A proline in a loop of the target, a bacterial SnoaL-like domain-containing protein, lay at the centre of the site, with valines nearby and acidic residues around the rim. The binder was an antibody Fv. All structures and binding changes described here were computed, not measured.

Target sequence: MSVTELPQSPTAGLYQEIQQFYAQQMHLLDDGRVGEWADTFTEDGVFAANAQPVPAVGRAAITEAAAKATEAYAAAGVQRRHWLGMVSVESATPEAVTARCYALVIETPRGGRPEIKASTLCEDRIVRSGGTWRIQDRQITRDDLI

Starting binder: VH: DVQLQESGPSLVKPSQTLSLTCSVTGDSIRFMWWSWIRKFPGNRLEYMGYVRSRGRIYYNPSLKSRISITRDTSKNQYYLDLNSVTTEDTATYYCANLVYGYWGQGTLVTVSA VL: DIVLTQSPATLSVTPGNSVSLSCRASQSISSSLHWYQQKSHESPRLLIKAVKIRASGIPSRFSGSGSGTDFTLSINSVETEDFGMYFCQQLYTPPFTFGGGTKLEIK

This is the structural model for those sequences.
């Protein structure tokens, strides 16, 4: 193979499905609905971020980490919103999608000014599981920690 | 199916550098943690280090002055260099992704004069 | 470093009987404990991830339990292909250490 092949564009329907999935997933997290958010990962799902020294392996570990963080933000009176954009479907089969997007995390203390807390790259492997899309692998790269 | 394959010399002289290549097919090394592990005679497994997304590195402190792990994403390969080897570095070396449980077949490296 | 202590070192069993293998961590590792099987001349094979999640293709006679510092791999009705070495491995903090192993052998 002497020529690098470029990724094929996704179907319009698939792209819309992935956008809807991301929107709903982030709404769950930002609303503090941690259990439902964690259900958007496979049971053996992986969440890894360069802000953390190790990956979270399995939905149970993902739920635990998110619950602790959500409790801390609630106690501090801070609203977080995850804004995902520049979504690109990098590869797709009927059962699996690789996607790449940017995420901005906006934090707003009660009564205060919104502040961009993080600018990140998100790289996801998304699979069909139980009749819906679920994250099998999420890799987060915070730009300030490269 | 994801496959990992170690390659490199099976015999290295003391004080030289042990250099191994892991070739990965079926998945991209751009994502996740890609590790080197070795198994000594007597079945003791030692975690050596990883390379991960964006080329970030971890080295086991017990090896950090002697170990180097690098990668080439265009070839989908990552590499181990272990400097100043002694006979105590004789082991079977594995490349692996511990998150998903992908392992190479292992390559025995003997350090001997 | 997190030390994983496996016991017993050797476990002799007649096929058809059930066994339990122990792994104890020197500090809490929450649910970040994995189990591997390694037969002679083979690479390690992931059996159980995150304490209790069977890896793809692993028979249901393998199960895992525990949390924190004490973990157990159970094999219900051992089969002849199950003999070999078993290692626990933590993925909680690097270096990602392994236990010393339990050899499962025919009685």
């Amino acid at each position: 193979m002497s020529v690098t092949e470029l990724p094929q564009s996704p179907t319009a329907g698939l792209y819309q499905e992935i956008q809807q999935f991301y929107a709903q997933q982030m709404h769950l997290l930002d609303d503090g609905r941690v259990g439902e958010w964690a259900d958007t990962f496979t049971e053996d799902g992986v969440f890894a971020a360069n802000a953390q020294p190790v990956p979270a392996v399995g939905r149970a570990a993902i739920t635990e980490a998110a619950a602790k963080a959500t409790e801390a933000y609630a106690a501090a009176g801070v609203q977080r919103r995850h804004w995902l954009g520049m979504v690109s479907v990098e590869s797709a089969t009927p059962e699996a999608v690789t996607a790449r997007c940017y995420a901005l995390v906006i934090e707003t203390p009660r009564g205060g000014r919104p502040e961009i807390k993080a600018s990140t790259l998100c790289e996801d492997r998304i699979v069909r599981s139980g009749g819906t899309w679920r994250i099998q692998d999420r890799q987060i790269t915070r730009d300030d920690l490269i | 199916d994801v496959q990992l394959q170690e390659s490199g010399p099976s015999l290295v002289k003391p004080s030289q550098t042990l250099s191994l290549t892991c070739s990965v097919t079926g998945d991209s090394i751009r994502f996740m943690w890609w590790s080197w592990i070795r198994k000594f005679p007597g079945n003791r497994l030692e975690y050596m280090g990883y390379v991960r997304s964006r080329g970030r590195i971890y080295y086991n402190p017990s090896l950090k002055s002697r170990i180097s792990i690098t990668r080439d994403t265009s070839k989908n390969q990552y590499y181990l260099d272990l400097n100043s080897v002694t006979t105590e570095d004789t082991a079977t070396y594995y490349c692996a992704n511990l998150v998903y449980g992908y392992w190479g077949q292992g390559t025995l490296v003997t350090v001997s004069a | 470093d997190i030390v994983l202590t496996q016991s017993p070192a050797t476990l002799s069993v007649t096929p058809g009987n059930s066994v339990s293998l122990s792994c104890r961590a020197s500090q809490s590792i929450s649910s970040s404990l994995h189990w591997y099987q390694q037969k002679s001349h083979e690479s390690p094979r992931l059996l159980i991830k995150a304490v209790k999640i069977r890896a793809s293709g692993i028979p249901s006679r393998f199960s895992g339990s525990g949390s924190g510092t004490d973990f157990t791999l159970s094999i219900n009705s051992v089969e002849t292909e199950d003999f070999g070495m078993y290692f626990c491995q933590q993925l909680y903090t690097p270096p990602f250490t392994f236990g010393g192993g339990t050899k499962l052998e025919i009685k």

Numbering is sequential along each chain; binder residues are marked heavy-chain or light-chain. Each design was built on the baseline, the best design up to that point, and compared with it.

Design 1 made the CDR-L3 substitution light-chain F96I, which raised predicted affinity. The phenylalanine had rested against target V54, whereas isoleucine made no lasting contact, so the contacts did not explain the gain. This design became the baseline.

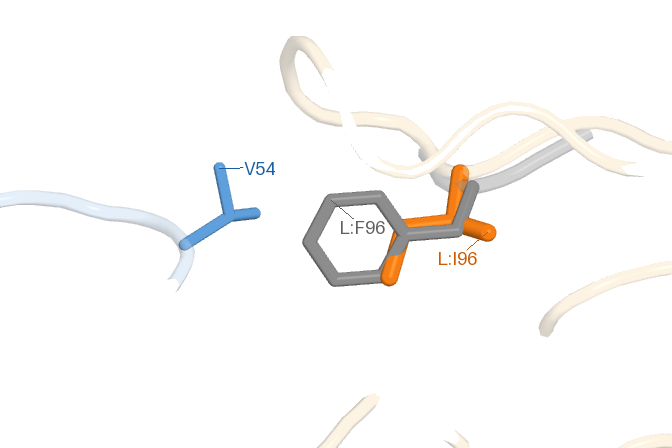
Light-chain F96I near target V54, with the old side chain gray, the new one orange and target residues blue. Each close-up shows one of several predicted models, with close polar atoms joined by dashes; a bond that most other predictions lack is treated as absent in the text.

In design 2, predicted affinity following heavy-chain R54A and light-chain P94L and I96L was about maintained. The CDR-H2 alanine still touched target I146. In CDR-L3, light-chain L94 took over the proline's contacts with target P53 and V54, and light-chain position 96 remained disengaged. The baseline was kept.

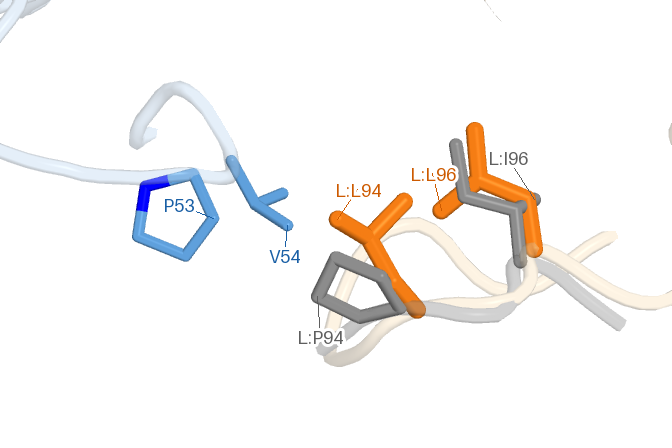
Light-chain P94L and I96L beside target P53 and V54.

Design 3 combined heavy-chain F31L with light-chain S32K and Y92P, and was predicted to be a far looser binder. The replaced CDR-H1 phenylalanine and CDR-L3 tyrosine had only grazed target E123 and V54, respectively, and the CDR-L1 serine had no stable contact. The variant could not be placed reliably on the target, leaving the cause unresolved, and it was discarded.

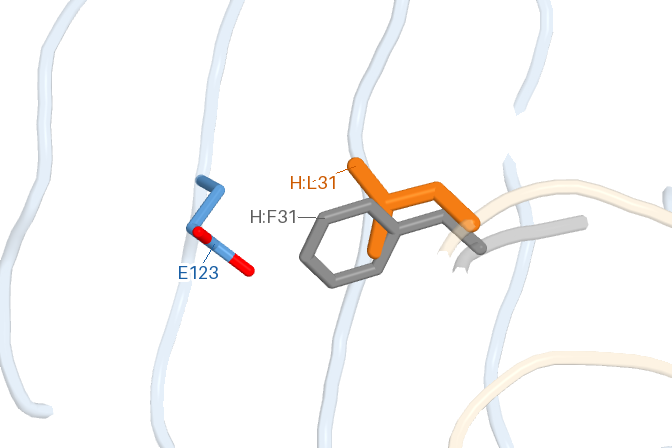
Heavy-chain F31L overlaid on the baseline pose near target E123.

With heavy-chain F31K and S53L and light-chain P94L, in design 4, modelled recognition of the target improved. The CDR-H1 lysine turned a marginal contact with target E123 into a salt bridge, and the CDR-H2 leucine reached target T141, which serine had not. Light-chain L94 kept the contacts with target P53 and V54. The new heavy-chain contacts plausibly helped, although no substitution was isolated. All three entered the baseline.

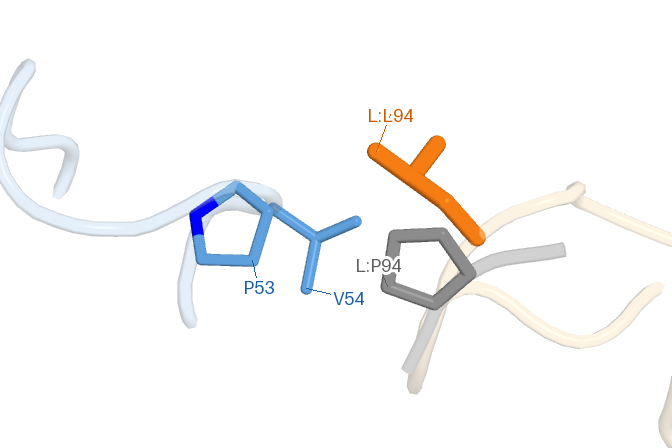
Light-chain P94L against target P53 and V54.

In design 5, heavy-chain W33Y appeared to leave the modelled binder neither better nor worse. The CDR-H1 tryptophan had skimmed target A48, A49, Q52, P53 and Q139. Tyrosine hydrogen-bonded to the target Q52 backbone and lay against P53, V54 and P55, suggesting that either aromatic ring could serve. The baseline retained tryptophan.

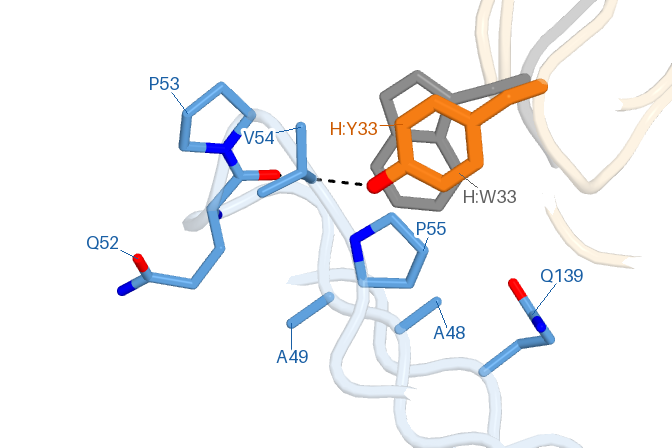
Heavy-chain W33Y with target Q52 to P55, A48, A49 and Q139.

Design 6 carried heavy-chain L53V and light-chain I53D and T93S, and predicted binding was sharply down. The CDR-L2 isoleucine had lain against target E43 and D44; aspartate put a negative charge near E43, probably causing repulsion. The shorter heavy-chain valine also scarcely reached target T141, and the serine lost a faint contact with target V54. None was retained.

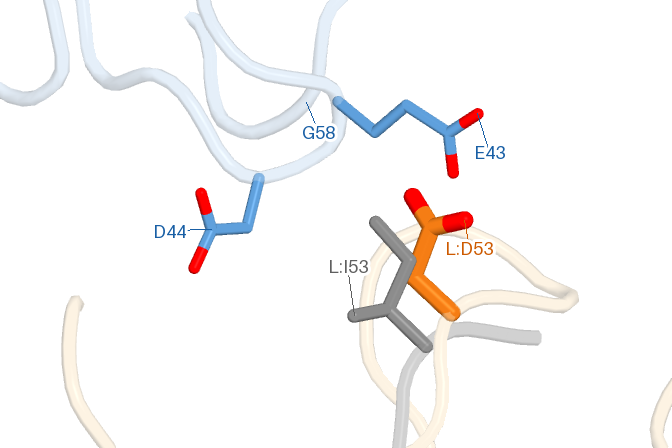
Light-chain I53D near target E43, D44 and G58.

Following heavy-chain R30N and Y100F and light-chain T93F, in design 7, computed affinity decreased. The CDR-H3 tyrosine had touched target V46 and hydrogen-bonded to D137. Phenylalanine still met D137 but lacked the hydroxyl for that bond, a likely cost. Heavy-chain position 30 had no stable contact before or after, and light-chain F93 lost the threonine's slight touch on target V54. The baseline stood.

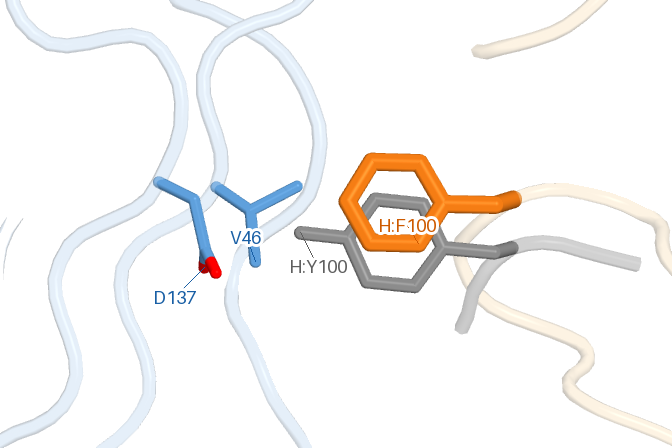
Heavy-chain Y100F with target V46 and D137.

Design 8, comprising heavy-chain Y100D and light-chain S30R and L91Q, was a looser binder in the model. Aspartate gave up the tyrosine's contacts with target V46 and D137, and the polar CDR-L3 glutamine only brushed target P55, where leucine had packed. Heavy-chain K31 also lost its bridge to target E123. These losses apparently outweighed the arginine's salt bridge to target E64, which replaced a hydrogen bond, and the design was dropped.

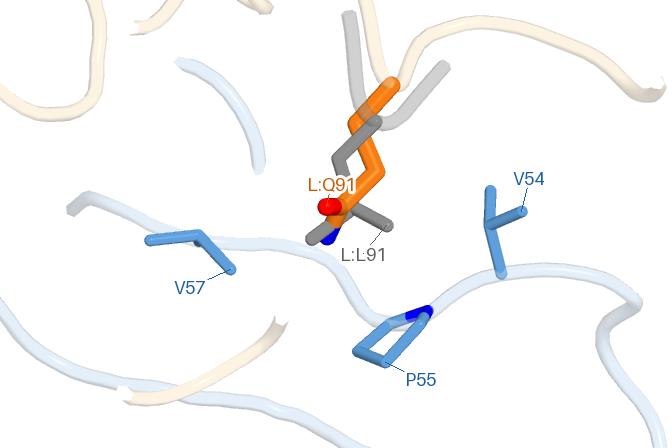
Light-chain L91Q beside target V54, P55 and V57.

When light-chain S30G was made in design 9, predicted recognition continued essentially unaltered. Glycine lost the CDR-L1 serine's hydrogen bond to target E64 and kept only a glancing contact, suggesting that the bond contributed little. Serine stayed in the baseline.

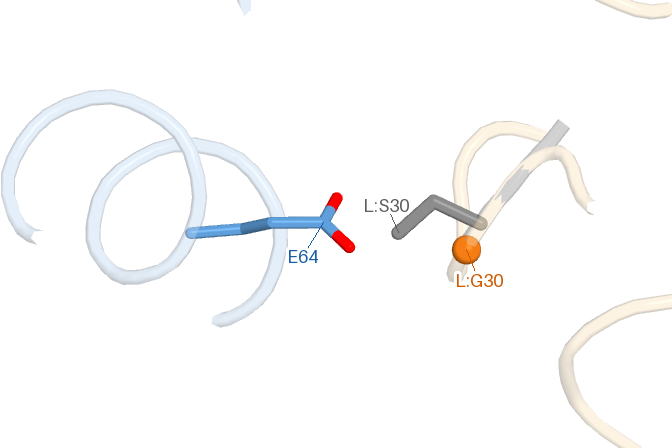
Light-chain S30G near target E64.

In design 10, heavy-chain Y50L and R56K with light-chain L91I appeared to leave modelled binding about the same. CDR-H2 lost the tyrosine's hydrogen bond to the target P53 backbone and the arginine's slight contact with L145, while isoleucine preserved packing on target P55. In possible compensation, heavy-chain L53 reached target Q139, and heavy-chain R54 exchanged contact with target I146 for a salt bridge to E123. The baseline was unchanged.

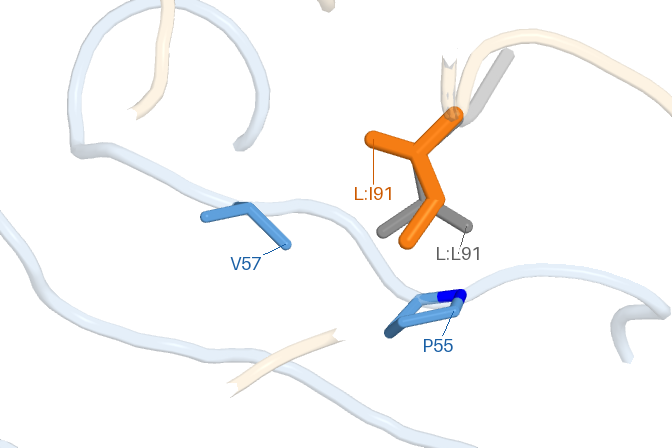
Light-chain L91I with target P55 and V57.

Design 11 placed light-chain S32I on the binder, and predicted binding went down. Isoleucine settled against target A61, which serine had only grazed, and heavy-chain W33 gained a hydrogen bond to the target P53 backbone. However, light-chain H34 lost contact with target V57, so the branched side chain may have disturbed neighbouring packing. It was not adopted.

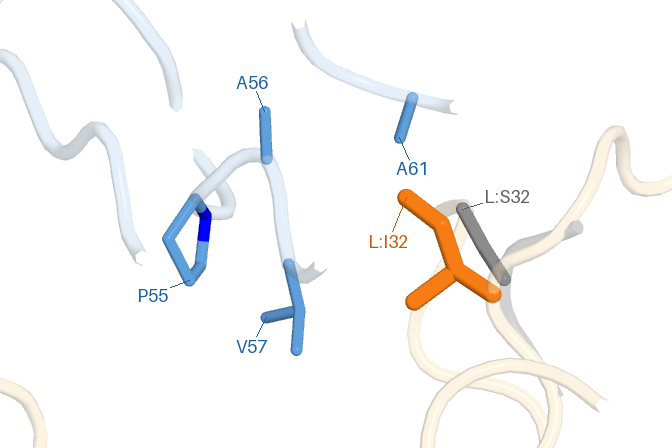
Light-chain S32I among target P55, A56, V57 and A61.

After light-chain L91V, in design 12, computed affinity fell below the baseline. Valine still contacted target P55, and the only contact lost lay elsewhere, between heavy-chain R54 and target I146. The smaller side chain may have filled the site less well, although the contacts did not establish this. Leucine was retained.

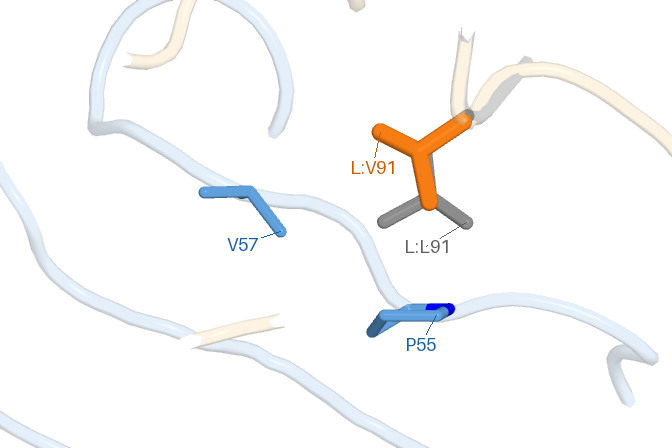
Light-chain L91V beside target P55 and V57.

Design 13 brought together heavy-chain Y50P and R56K and light-chain S32R, and was predicted to be a tighter binder. The CDR-L1 arginine lay along target A61 and formed a salt bridge with E64, as its long, positively charged side chain allows. The CDR-H2 substitutions gave up the target P53 hydrogen bond and the slight L145 contact.

The pose also shifted, bringing heavy-chain M32 onto target A48, A49 and N50, while heavy-chain K31, R52 and R54 lost their respective interactions with target E123, Q52 and I146. The gain could have reflected the arginine, the new pose or both. All three substitutions passed into the baseline.

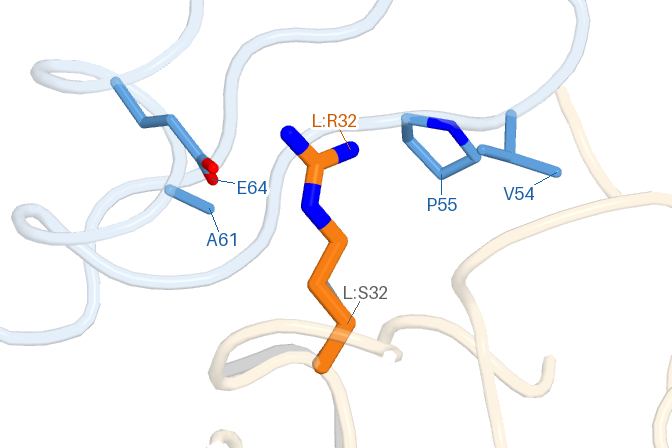
Light-chain S32R with target V54, P55, A61 and E64.

With heavy-chain P50Y and light-chain S31M and Y92R, in design 14, modelled recognition deteriorated. The restored tyrosine regained its hydrogen bond to the target P53 backbone, and the pose moved again. Heavy-chain K31 and R52 recovered polar contacts, but heavy-chain M32 left target A48, A49 and N50. Light-chain M31 pressed more closely on target A60, while light-chain R92 traded a faint V54 contact for a position near the positively charged target K68. Repulsion and lost packing were both plausible causes, and the baseline was kept.

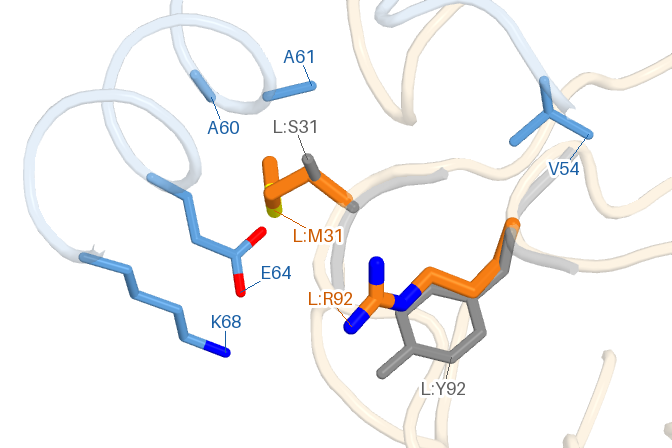
Light-chain Y92R and S31M near target V54, A60, A61, E64 and K68.

In design 15, light-chain L91M, Y92N and L94Y appeared to leave predicted binding much as it was. Methionine held target P55 but not V57, asparagine skimmed V54 as its predecessor had, and the new tyrosine lay on P53 instead of V54. Heavy-chain R54 regained target I146. CDR-L3 thus seemed to cover the loop comparably, and the baseline stood.

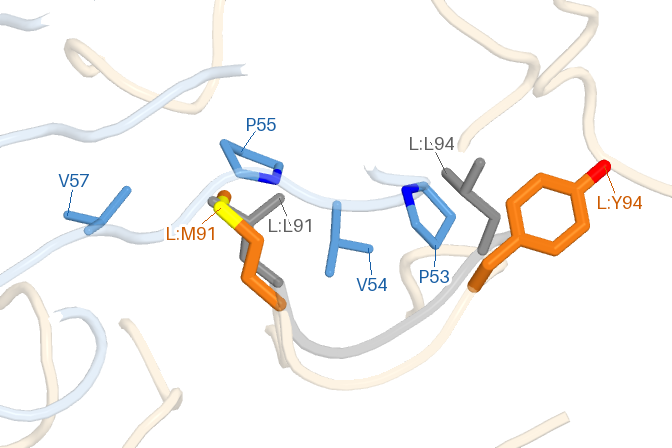
Light-chain L91M and L94Y over target P53, V54, P55 and V57.

Design 16 carried heavy-chain K31L and R54A and light-chain R32S, and computed binding was roughly flat. Serine lost the arginine's contacts with target A61 and E64, and alanine kept target L145 but not N50. Leucine packed against target E123 and Q139, where lysine had only grazed Q139. Elsewhere, heavy-chain D27 gained a salt bridge to target R125, heavy-chain M32 lost A48, and light-chain L91 moved from P55 to V54. Gains and losses may have cancelled, and the substitutions were not carried forward.

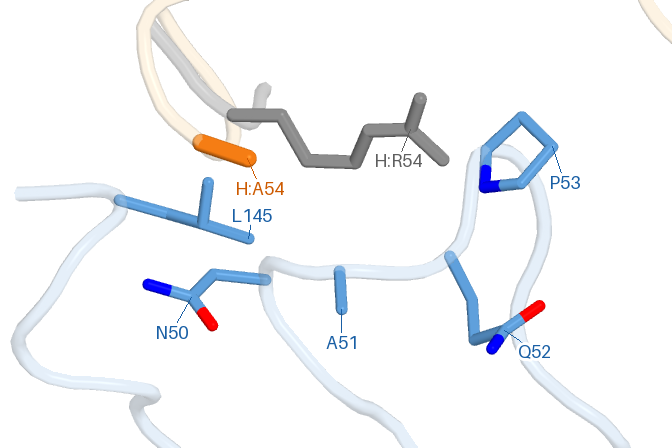
Heavy-chain R54A near target N50 to P53 and L145.

The best design overall was design 13, which had a confidently modelled interface and was predicted to bind far better than the starting Fv. It carried heavy-chain F31K, Y50P, S53L and R56K and light-chain S32R, P94L and F96I.

Final binder: VH: DVQLQESGPSLVKPSQTLSLTCSVTGDSIRKMWWSWIRKFPGNRLEYMGPVRLRGKIYYNPSLKSRISITRDTSKNQYYLDLNSVTTEDTATYYCANLVYGYWGQGTLVTVSA VL: DIVLTQSPATLSVTPGNSVSLSCRASQSISSRLHWYQQKSHESPRLLIKAVKIRASGIPSRFSGSGSGTDFTLSINSVETEDFGMYFCQQLYTLPITFGGGTKLEIK

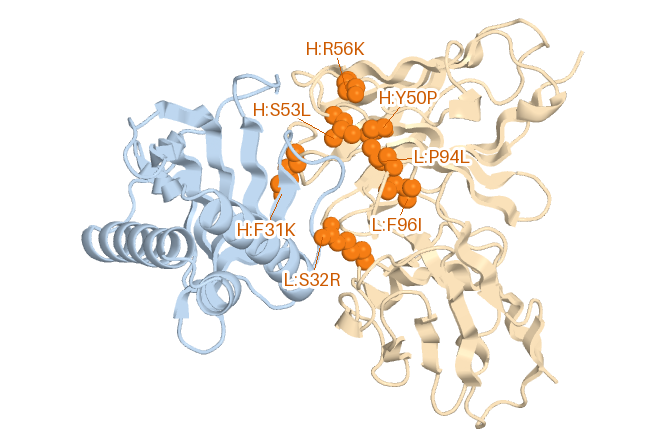
The final complex, with the target pale blue, the binder pale orange and side chains that differ from the start as orange spheres.

Overall, the predictions favored nonpolar cover over target V46, P53, V54, P55 and V57. This came from an aromatic ring at heavy-chain position 33, together with heavy-chain V99 and light-chain H34, L91 and L94. Single substitutions supported leucine over valine at light-chain position 91 and isoleucine over phenylalanine at light-chain position 96. The preferred pose, seen with heavy-chain P50, also set heavy-chain M32 against target A48 to N50.

At the acidic rim, the predictions favored hydrogen-bond donors and positive charges: heavy-chain Y100 at target D137, heavy-chain R30 at E123, light-chain K49 at D44 and light-chain R32 at E64. None of these was tested alone, and light-chain R32 could be lost when other contacts formed. The weaker predicted binders argued against isoleucine at light-chain position 32 and, less directly because substitutions came in groups, against an acid facing target E43, a base near target K68, a polar residue at light-chain position 91 and removal of the heavy-chain Y100 hydroxyl.